Designing a minibinder against a Flavobacterium DUF2004 protein

This site on a DUF2004 domain-containing protein from Flavobacterium posed a mixed chemical problem. Aromatic and aliphatic side chains lay among charged ones, beside a strand with backbone groups available for hydrogen bonding. A binder had to cover the nonpolar surface without leaving buried polar groups unpaired.

The target sequence: MHKTTFLFFWLLLQVQAQSGLPLVKGFEKADFTHPDQQEYQRSWVVNQRSIVLDIYFDNPQTNAEELQQINAFIAQIDTWDNQFCQQFKTDIQSGTKNMVRDYFEFHSELINGKSDQFLKMTRLKRIGIFPNSPEYYAVFDYSLDPEQTDYLLVITVDKNGKILSITIES

The starting 80-residue minibinder: MKSSDLLRIGLEILRRADDADDDPDAERYRNSFLFQAPDGTEVPIRSRVRGRSADEAVAAVREAAAEEGITVVDAYQLRP

Predicted complex (target, then binder):
């Protein structure tokens, strides 16, 4: 493969890593323009499914470091969604007490006790990002089926996507 | 008991605590609760519960838990 072609793909990957929107574009200060608004919500596509993306600033104005961190985090969301779904599979099969198995067992009647059905139906619905809290950076809300259950399986992560907790929220 | 059974009981406790405040405009406070059954089984559950303050919301949960013989061994407020 020619050296010029490899460099072009590398540059394209860098543009895509900064983008959470169609057309491989990241967030800019202009996206958070309301001077008194701390909470922003938008539709986002993760692994070909639409979710709600919420961003909760401590202050109405974002700074360059916060924006850079948000874009770095968002670039990894698809990968982390895949990893968390694999974590669900591991946790259901575990002999150790865990919240994923509790959530699975609680909903057993909806899925006839079948773990493959649970894993097929449980999907990311929302991400909440807290840019000013790097060690408690985001929550990923999963639901078995929002029309049949109000209870969420929630993964809390740091700014690098390391799982801090898996909990059930009502 | 199984932790999934305690999860079911804990979710009912939280629903009843939230229903105990009649005020439809009452603010809800988001907390993590650690429920403990008499046999030592524990389940953490996050929930929003009505109250005039975070402390009052937690107190409502502790009261509802006591009616079921369940202890709230830890509670801490979360970001909304």
């Amino acid at each position: 493969m020619h050296k010029t072609t490899f460099l072009f793909f590398w540059l394209l990957l860098q543009v895509q890593a900064q983008s959470g929107l169609p057309l491989v574009k990241g967030f800019e200060k202009a996206d958070f323009t309301h001077p008194d608004q701390q909470e922003y919500q938008r539709s986002w596509v993760v692994n070909q499914r639409s979710i709600v993306l919420d961003i909760y600033f401590d202050n109405p104005q974002t700074n360059a470091e916060e924006l850079q961190q948000i874009n770095a985090f968002i670039a990894q969301i698809d990968t982390w969604d895949n990893q968390f779904c694999q974590q669900f599979k591991t946790d259901i099969q575990s002999g150790t007490k865990n919240m994923v198995r509790d959530y699975f067992e609680f909903h057993s009647e909806l899925i006839n006790g079948k773990s493959d059905q649970f894993l097929k139906m449980t999907r990311l619905k929302r991400i909440g990002i807290f840019p000013n809290s790097p060690e408690y950076y985001a929550v990923f809300d999963y639901s078995l089926d929002p029309e049949q259950t109000d209870y969420l399986l929630v993964i809390t992560v740091d700014k690098n996507g390391k799982i801090l907790s898996i909990t059930i929220e009502s | 008991m199984k932790s999934s059974d305690l999860l079911r009981i804990g979710l009912e406790i939280l629903r009843r605590a939230d229903d105990a405040d009649d005020d439809p405009d009452a603010e809800r406070y988001r907390n993590s609760f650690l429920f403990q059954a008499p046999d030592g089984t524990e389940v953490p559950i996050r929930s929003r519960v009505r109250g005039r303050s975070a402390d009052e919301a937690v107190a409502a949960v502790r009261e509802a838990a006591a009616e079921e013989g369940i202890t709230v061994v830890d509670a801490y407020q979360l970001r909304p």

All structures and binding effects here were computed, so experiments might show something different. Each variant was made from, and compared with, the current lead, meaning the best design so far. Residues belong to the binder unless marked as the target's.

1. R46K changed an arginine in strand 2 that hydrogen-bonded to target T156 and S165, lay against target T167 and E169, and paired its backbone with target I168 and S170. Under R46K, predicted binding was essentially unaffected, and the lead stood. Lysine lost the bonds to target T156 and S165 but kept the rest, suggesting that those bonds contributed little.

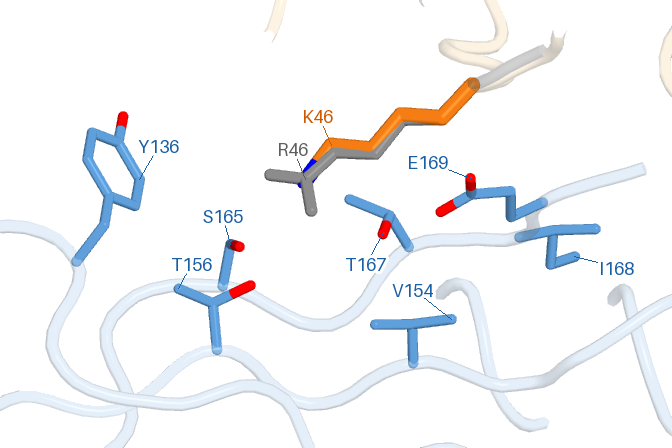
R46K near target T156, S165, T167 and E169, with the old side chain gray, the new one orange and target residues blue. Here and below, any dashes link polar atoms that lie close in one sampled model; only those that persist from model to model count as bonds in the text.

2. V43I enlarged a strand 2 valine that only grazed target M99 and D102. The mutant was expected to bind more avidly and became the current lead. Isoleucine packed against both residues, so its extra carbon probably filled a gap beside the target helix.

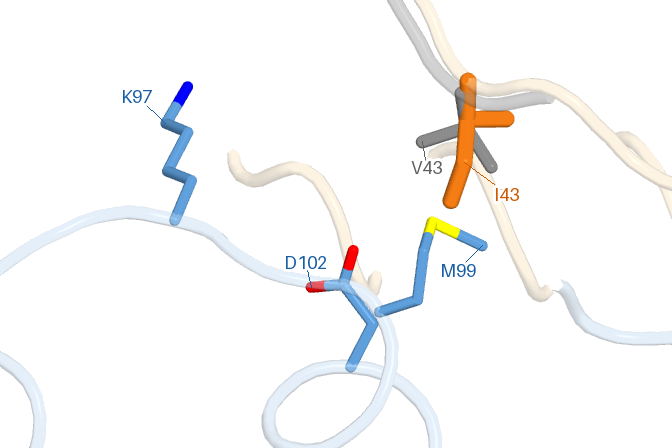
V43I beside target K97, M99 and D102.

3. L7I and I43L exchanged two side chains for their isomers. L7, in helix 1, had contacted target D102, F106 and I168, while I43 met target M99 and D102. Modelled engagement was greatly reduced, and both mutations were dropped. No reliable bound structure emerged. With size and hydrophobicity nearly conserved, branching probably mattered at one or both positions.

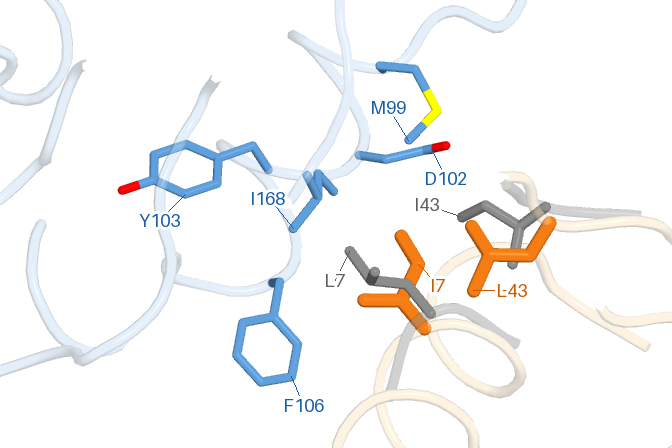
L7I and I43L among target M99, D102, F106 and I168.

4. R8L and L11W altered two helix 1 residues that rested on target F106, with L11 also reaching target Y151. Predicted affinity was severely compromised, and the lead was retained. The binder could not be placed with confidence. Tryptophan may have been too bulky, or the arginine may have been needed.

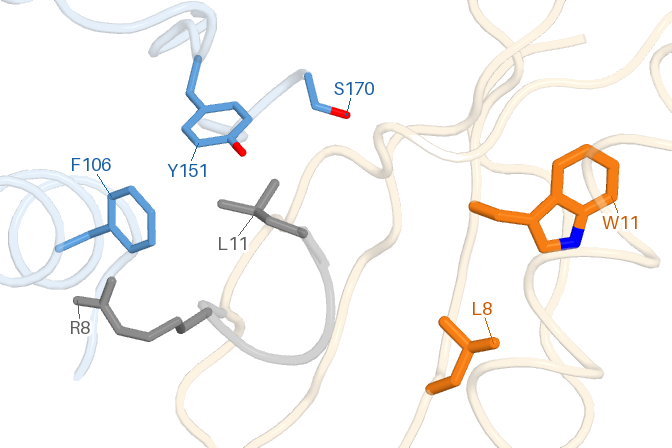
R8L and L11W, superimposed on the earlier design's pose, near target F106, Y151 and S170.

5. S4E and R8S also fell in helix 1, where S4 had hydrogen-bonded to target D102 and E105, and R8 had leaned on target F106. Together they sharply lowered computed affinity and were discarded. There was no trustworthy pose to inspect. Glutamate might have been repelled by the acidic target helix, while serine probably lacked arginine's reach.

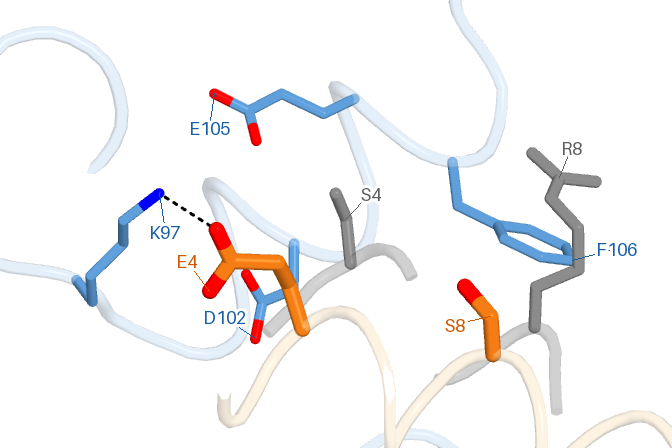
S4E and R8S near target D102, E105 and F106.

6. L11F, E63A and R79K came together. L11 had touched target F106 and Y151, and E63 in helix 2 had no stable target contact. The loop residue R79 had a salt bridge to target D58, a hydrogen bond to target S133 and contact with target F130. The predicted outcome was a gain of affinity, and all three entered the lead. F11 kept leucine's partners and added target I168 and S170, while K79 kept arginine's and added target Y136. Nearby, P80 settled against target Y56. Broader packing plausibly helped, although the individual contributions were not separated.

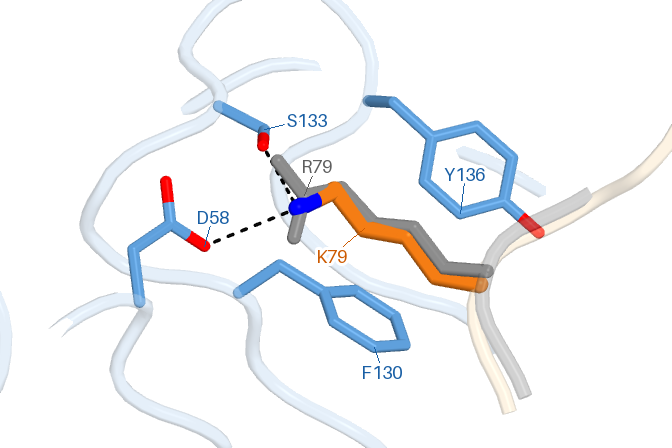
R79K among target D58, F130, S133 and Y136.

7. P44I replaced a strand 2 proline that sat against target M99. Predicted binding was worse under this mutation, so proline stayed. Isoleucine only brushed target M99 and I168, and R46 lost its hydrogen bond to target S165. Although isoleucine generally suits strands, proline's compact ring apparently fitted this spot better.

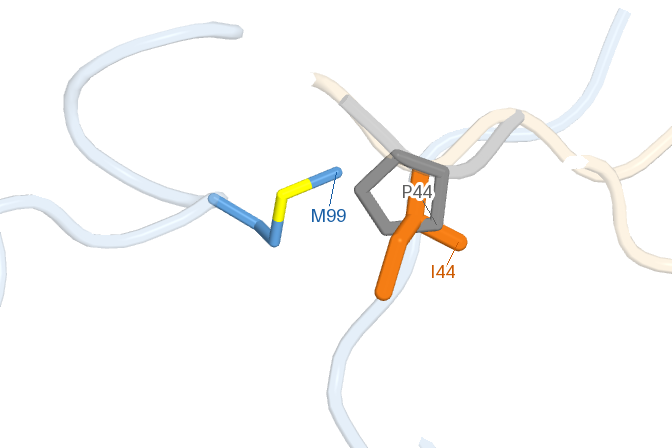
P44I beside target M99.

8. L14A, R30L and R46M spanned helix 1 and both strands. L14 had skimmed target S170, and R30 had a hydrogen bond to target Y136 and a salt bridge to target E169. R46 had hydrogen-bonded to target T156, S165 and T167. The mutant was expected to bind less avidly than the current lead and was set aside. Those polar interactions vanished, although M46 preserved the backbone pairing. A14 made no steady contact, F11 left target F106 for target E169, and S47 lost its bond to target S170. Any of these changes could have contributed.

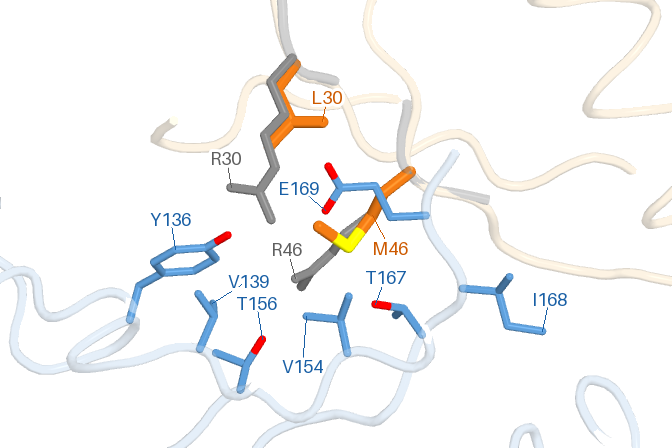
R30L and R46M near target Y136, T156, T167 and E169.

9. F11M removed the ring that contacted target F106, Y151, I168 and S170. Computed engagement fell far below that of the current lead, and phenylalanine was kept. Methionine reached only target Y151 and I168. This single mutation suggested that a broad, rigid ring spanned the aromatic patch better than a flexible chain could.

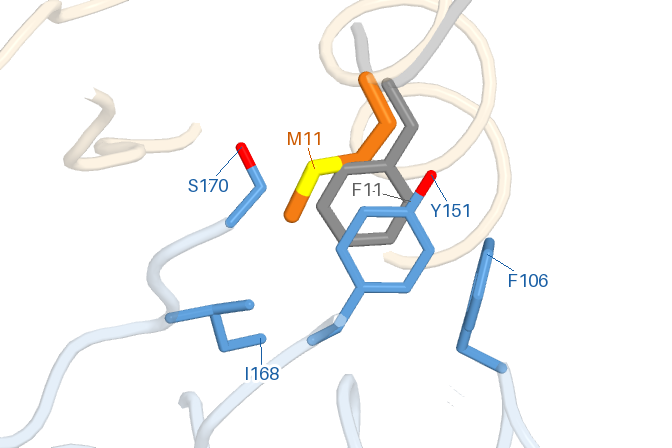
F11M among target F106, Y151, I168 and S170.

10. R8L, E42Q and P80A were combined next. R8 had touched target F106 and the terminal P80 had touched target Y56, while E42 in strand 2 had no persistent partner. Predicted affinity was badly compromised, and none was adopted. The bound arrangement was too uncertain to interpret. Every variant lacking R8 had fared this way, which implicated that arginine, though it was never changed alone.

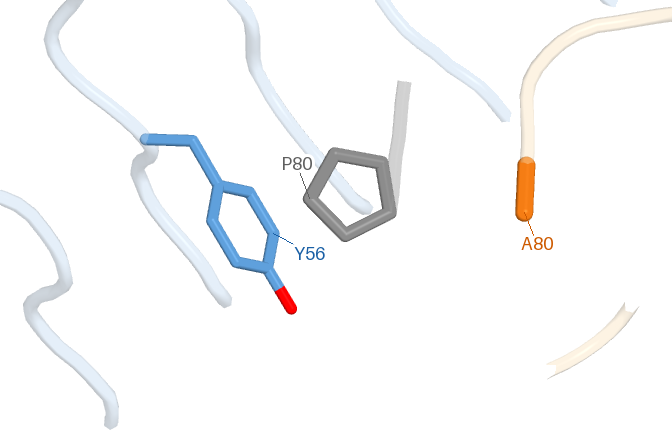
P80A, superimposed on the earlier design's pose, beside target Y56.

11. L14A and R30F replaced the leucine at the edge of target S170 and the strand 1 arginine bonded to target Y136 and E169. The pair lowered modelled affinity, leaving the lead unchanged. F30 lay against target E169 but could supply neither the salt bridge nor the hydrogen bond. A14 had no steady partner, and F11 again lost target F106, so either mutation could have been responsible.

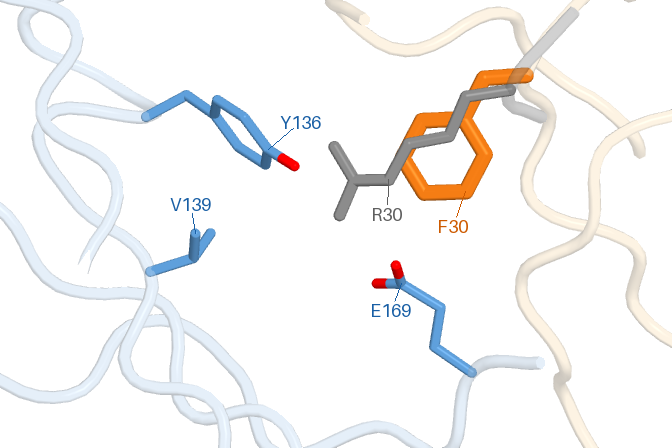
R30F near target Y136, V139 and E169.

12. S3M changed a helix 1 serine that hydrogen-bonded to target K97. The prediction was no appreciable change in affinity, and serine remained. Methionine lay along target K97 and D102, perhaps trading the hydrogen bond for packing of similar value.

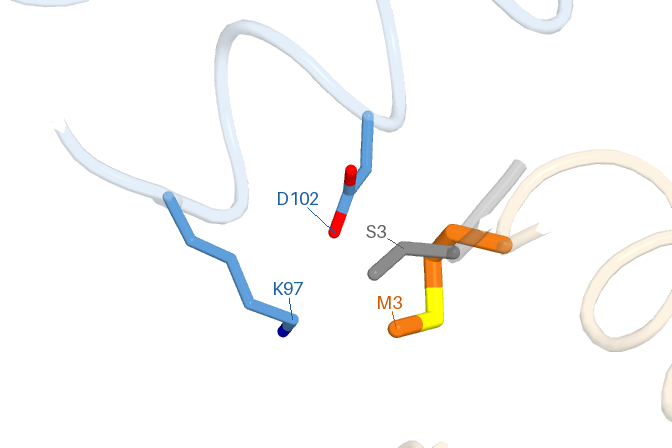
S3M beside target K97 and D102.

13. L14N put a polar amide in place of the leucine that scarcely reached target S170. Under L14N, predicted binding was far worse, and leucine was retained. N14 made no stable target contact, and F11 exchanged target F106 for target E169, just as in both L14A variants. L14 therefore probably acted indirectly, holding F11 in position from one helical turn away. Asparagine's poor helix propensity may have added to the cost.

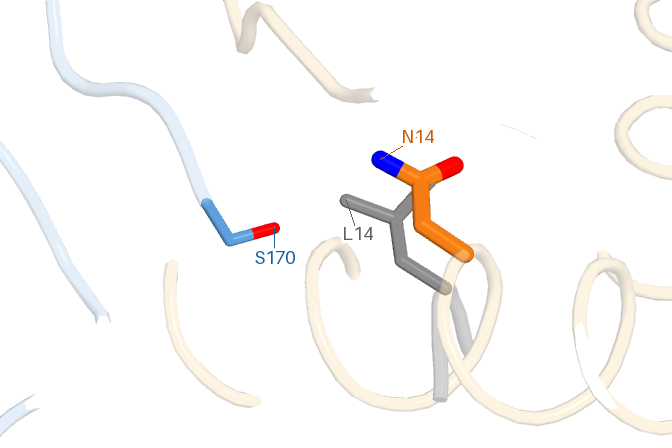
L14N near target S170.

14. E27R and R46I changed a strand 1 glutamate with no regular target contact and the arginine bonded to target T156, S165 and T167. Modelled engagement improved, and this variant became the current lead. I46 gave up those bonds but kept the backbone pairing and the packing against target T167 and E169. R27 found no steady partner, while L78 gained contact with target Y136. Beta-branched isoleucine may have steadied the strand, or the charge reversal may have suited the site's acidic residues from a distance.

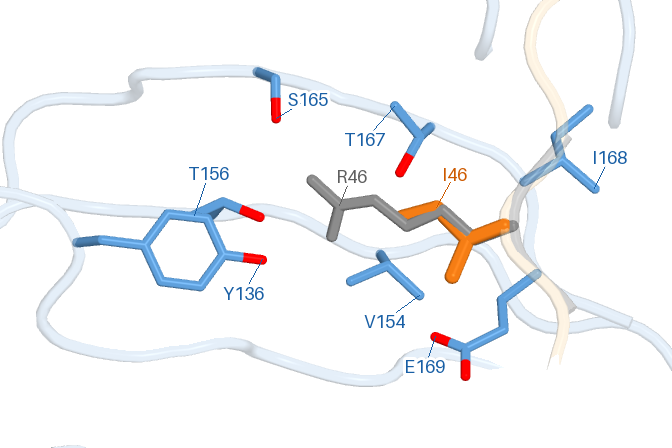
R46I near target V154, T156, T167, I168 and E169.

15. S3D, I46R and A60K introduced charges at three positions. S3 had bonded to target K97, I46 had rested on target T167 and E169, and A60 in helix 2 had no lasting target contact. Predicted affinity was compromised, and the lead held. D3 formed a salt bridge with target K97 but sat close to the like charge of target D102. R46 regained a bond to target T156, while I43 lost contact with target D102. Repulsion or the loss of isoleucine could have explained the decline.

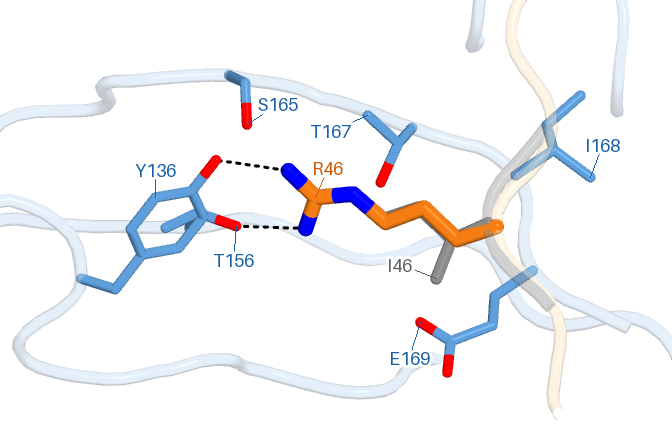
I46R near target T156, S165, T167 and E169.

The best design was variant 14, which carried L11F, E27R, V43I, R46I, E63A and R79K. It was predicted to bind far better than the starting design, with a confidently modelled interface.

Its sequence: MKSSDLLRIGFEILRRADDADDDPDARRYRNSFLFQAPDGTEIPIISRVRGRSADEAVAAVRAAAAEEGITVVDAYQLKP

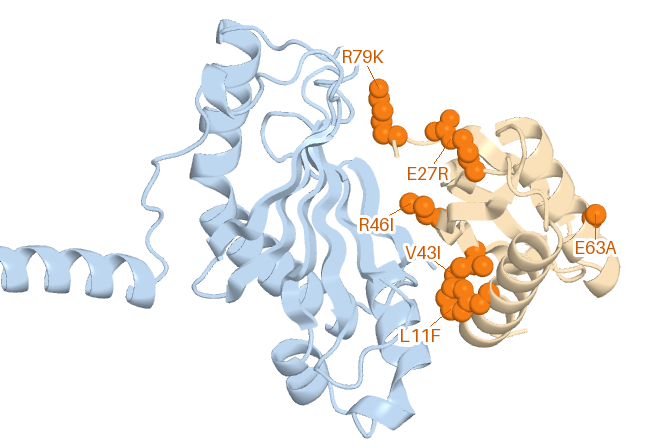
The final complex, with the target pale blue, the binder pale orange and side chains that differ from the start as orange spheres.

The predictions favored a binder that covered the target's nonpolar patch with helix 1 and paired with its strand through strand 2. On the helix, that meant L7 and an aromatic F11 against target F106 and I168, with L14 as a likely support and R8 probably worth keeping. On the strand, they favored I43 and P44 against target M99. Backbone pairing at position 46 survived every side chain tried, and the best design used isoleucine there, without arginine's side-chain bonds.

Around this core, the favored design placed positive charges opposite acids: R30 and R48 at target E169, and K79 at target D58, flanked by L78 and P80 on target tyrosines. The predictions argued against losing the ring at position 11, making position 14 polar or replacing P44 with isoleucine. More tentatively, because these mutations came in combinations, they disfavored tryptophan at 11, alanine at 14, altered branching at 7 or 43, nonpolar residues at 30, and acidic residues facing target D102 and E105.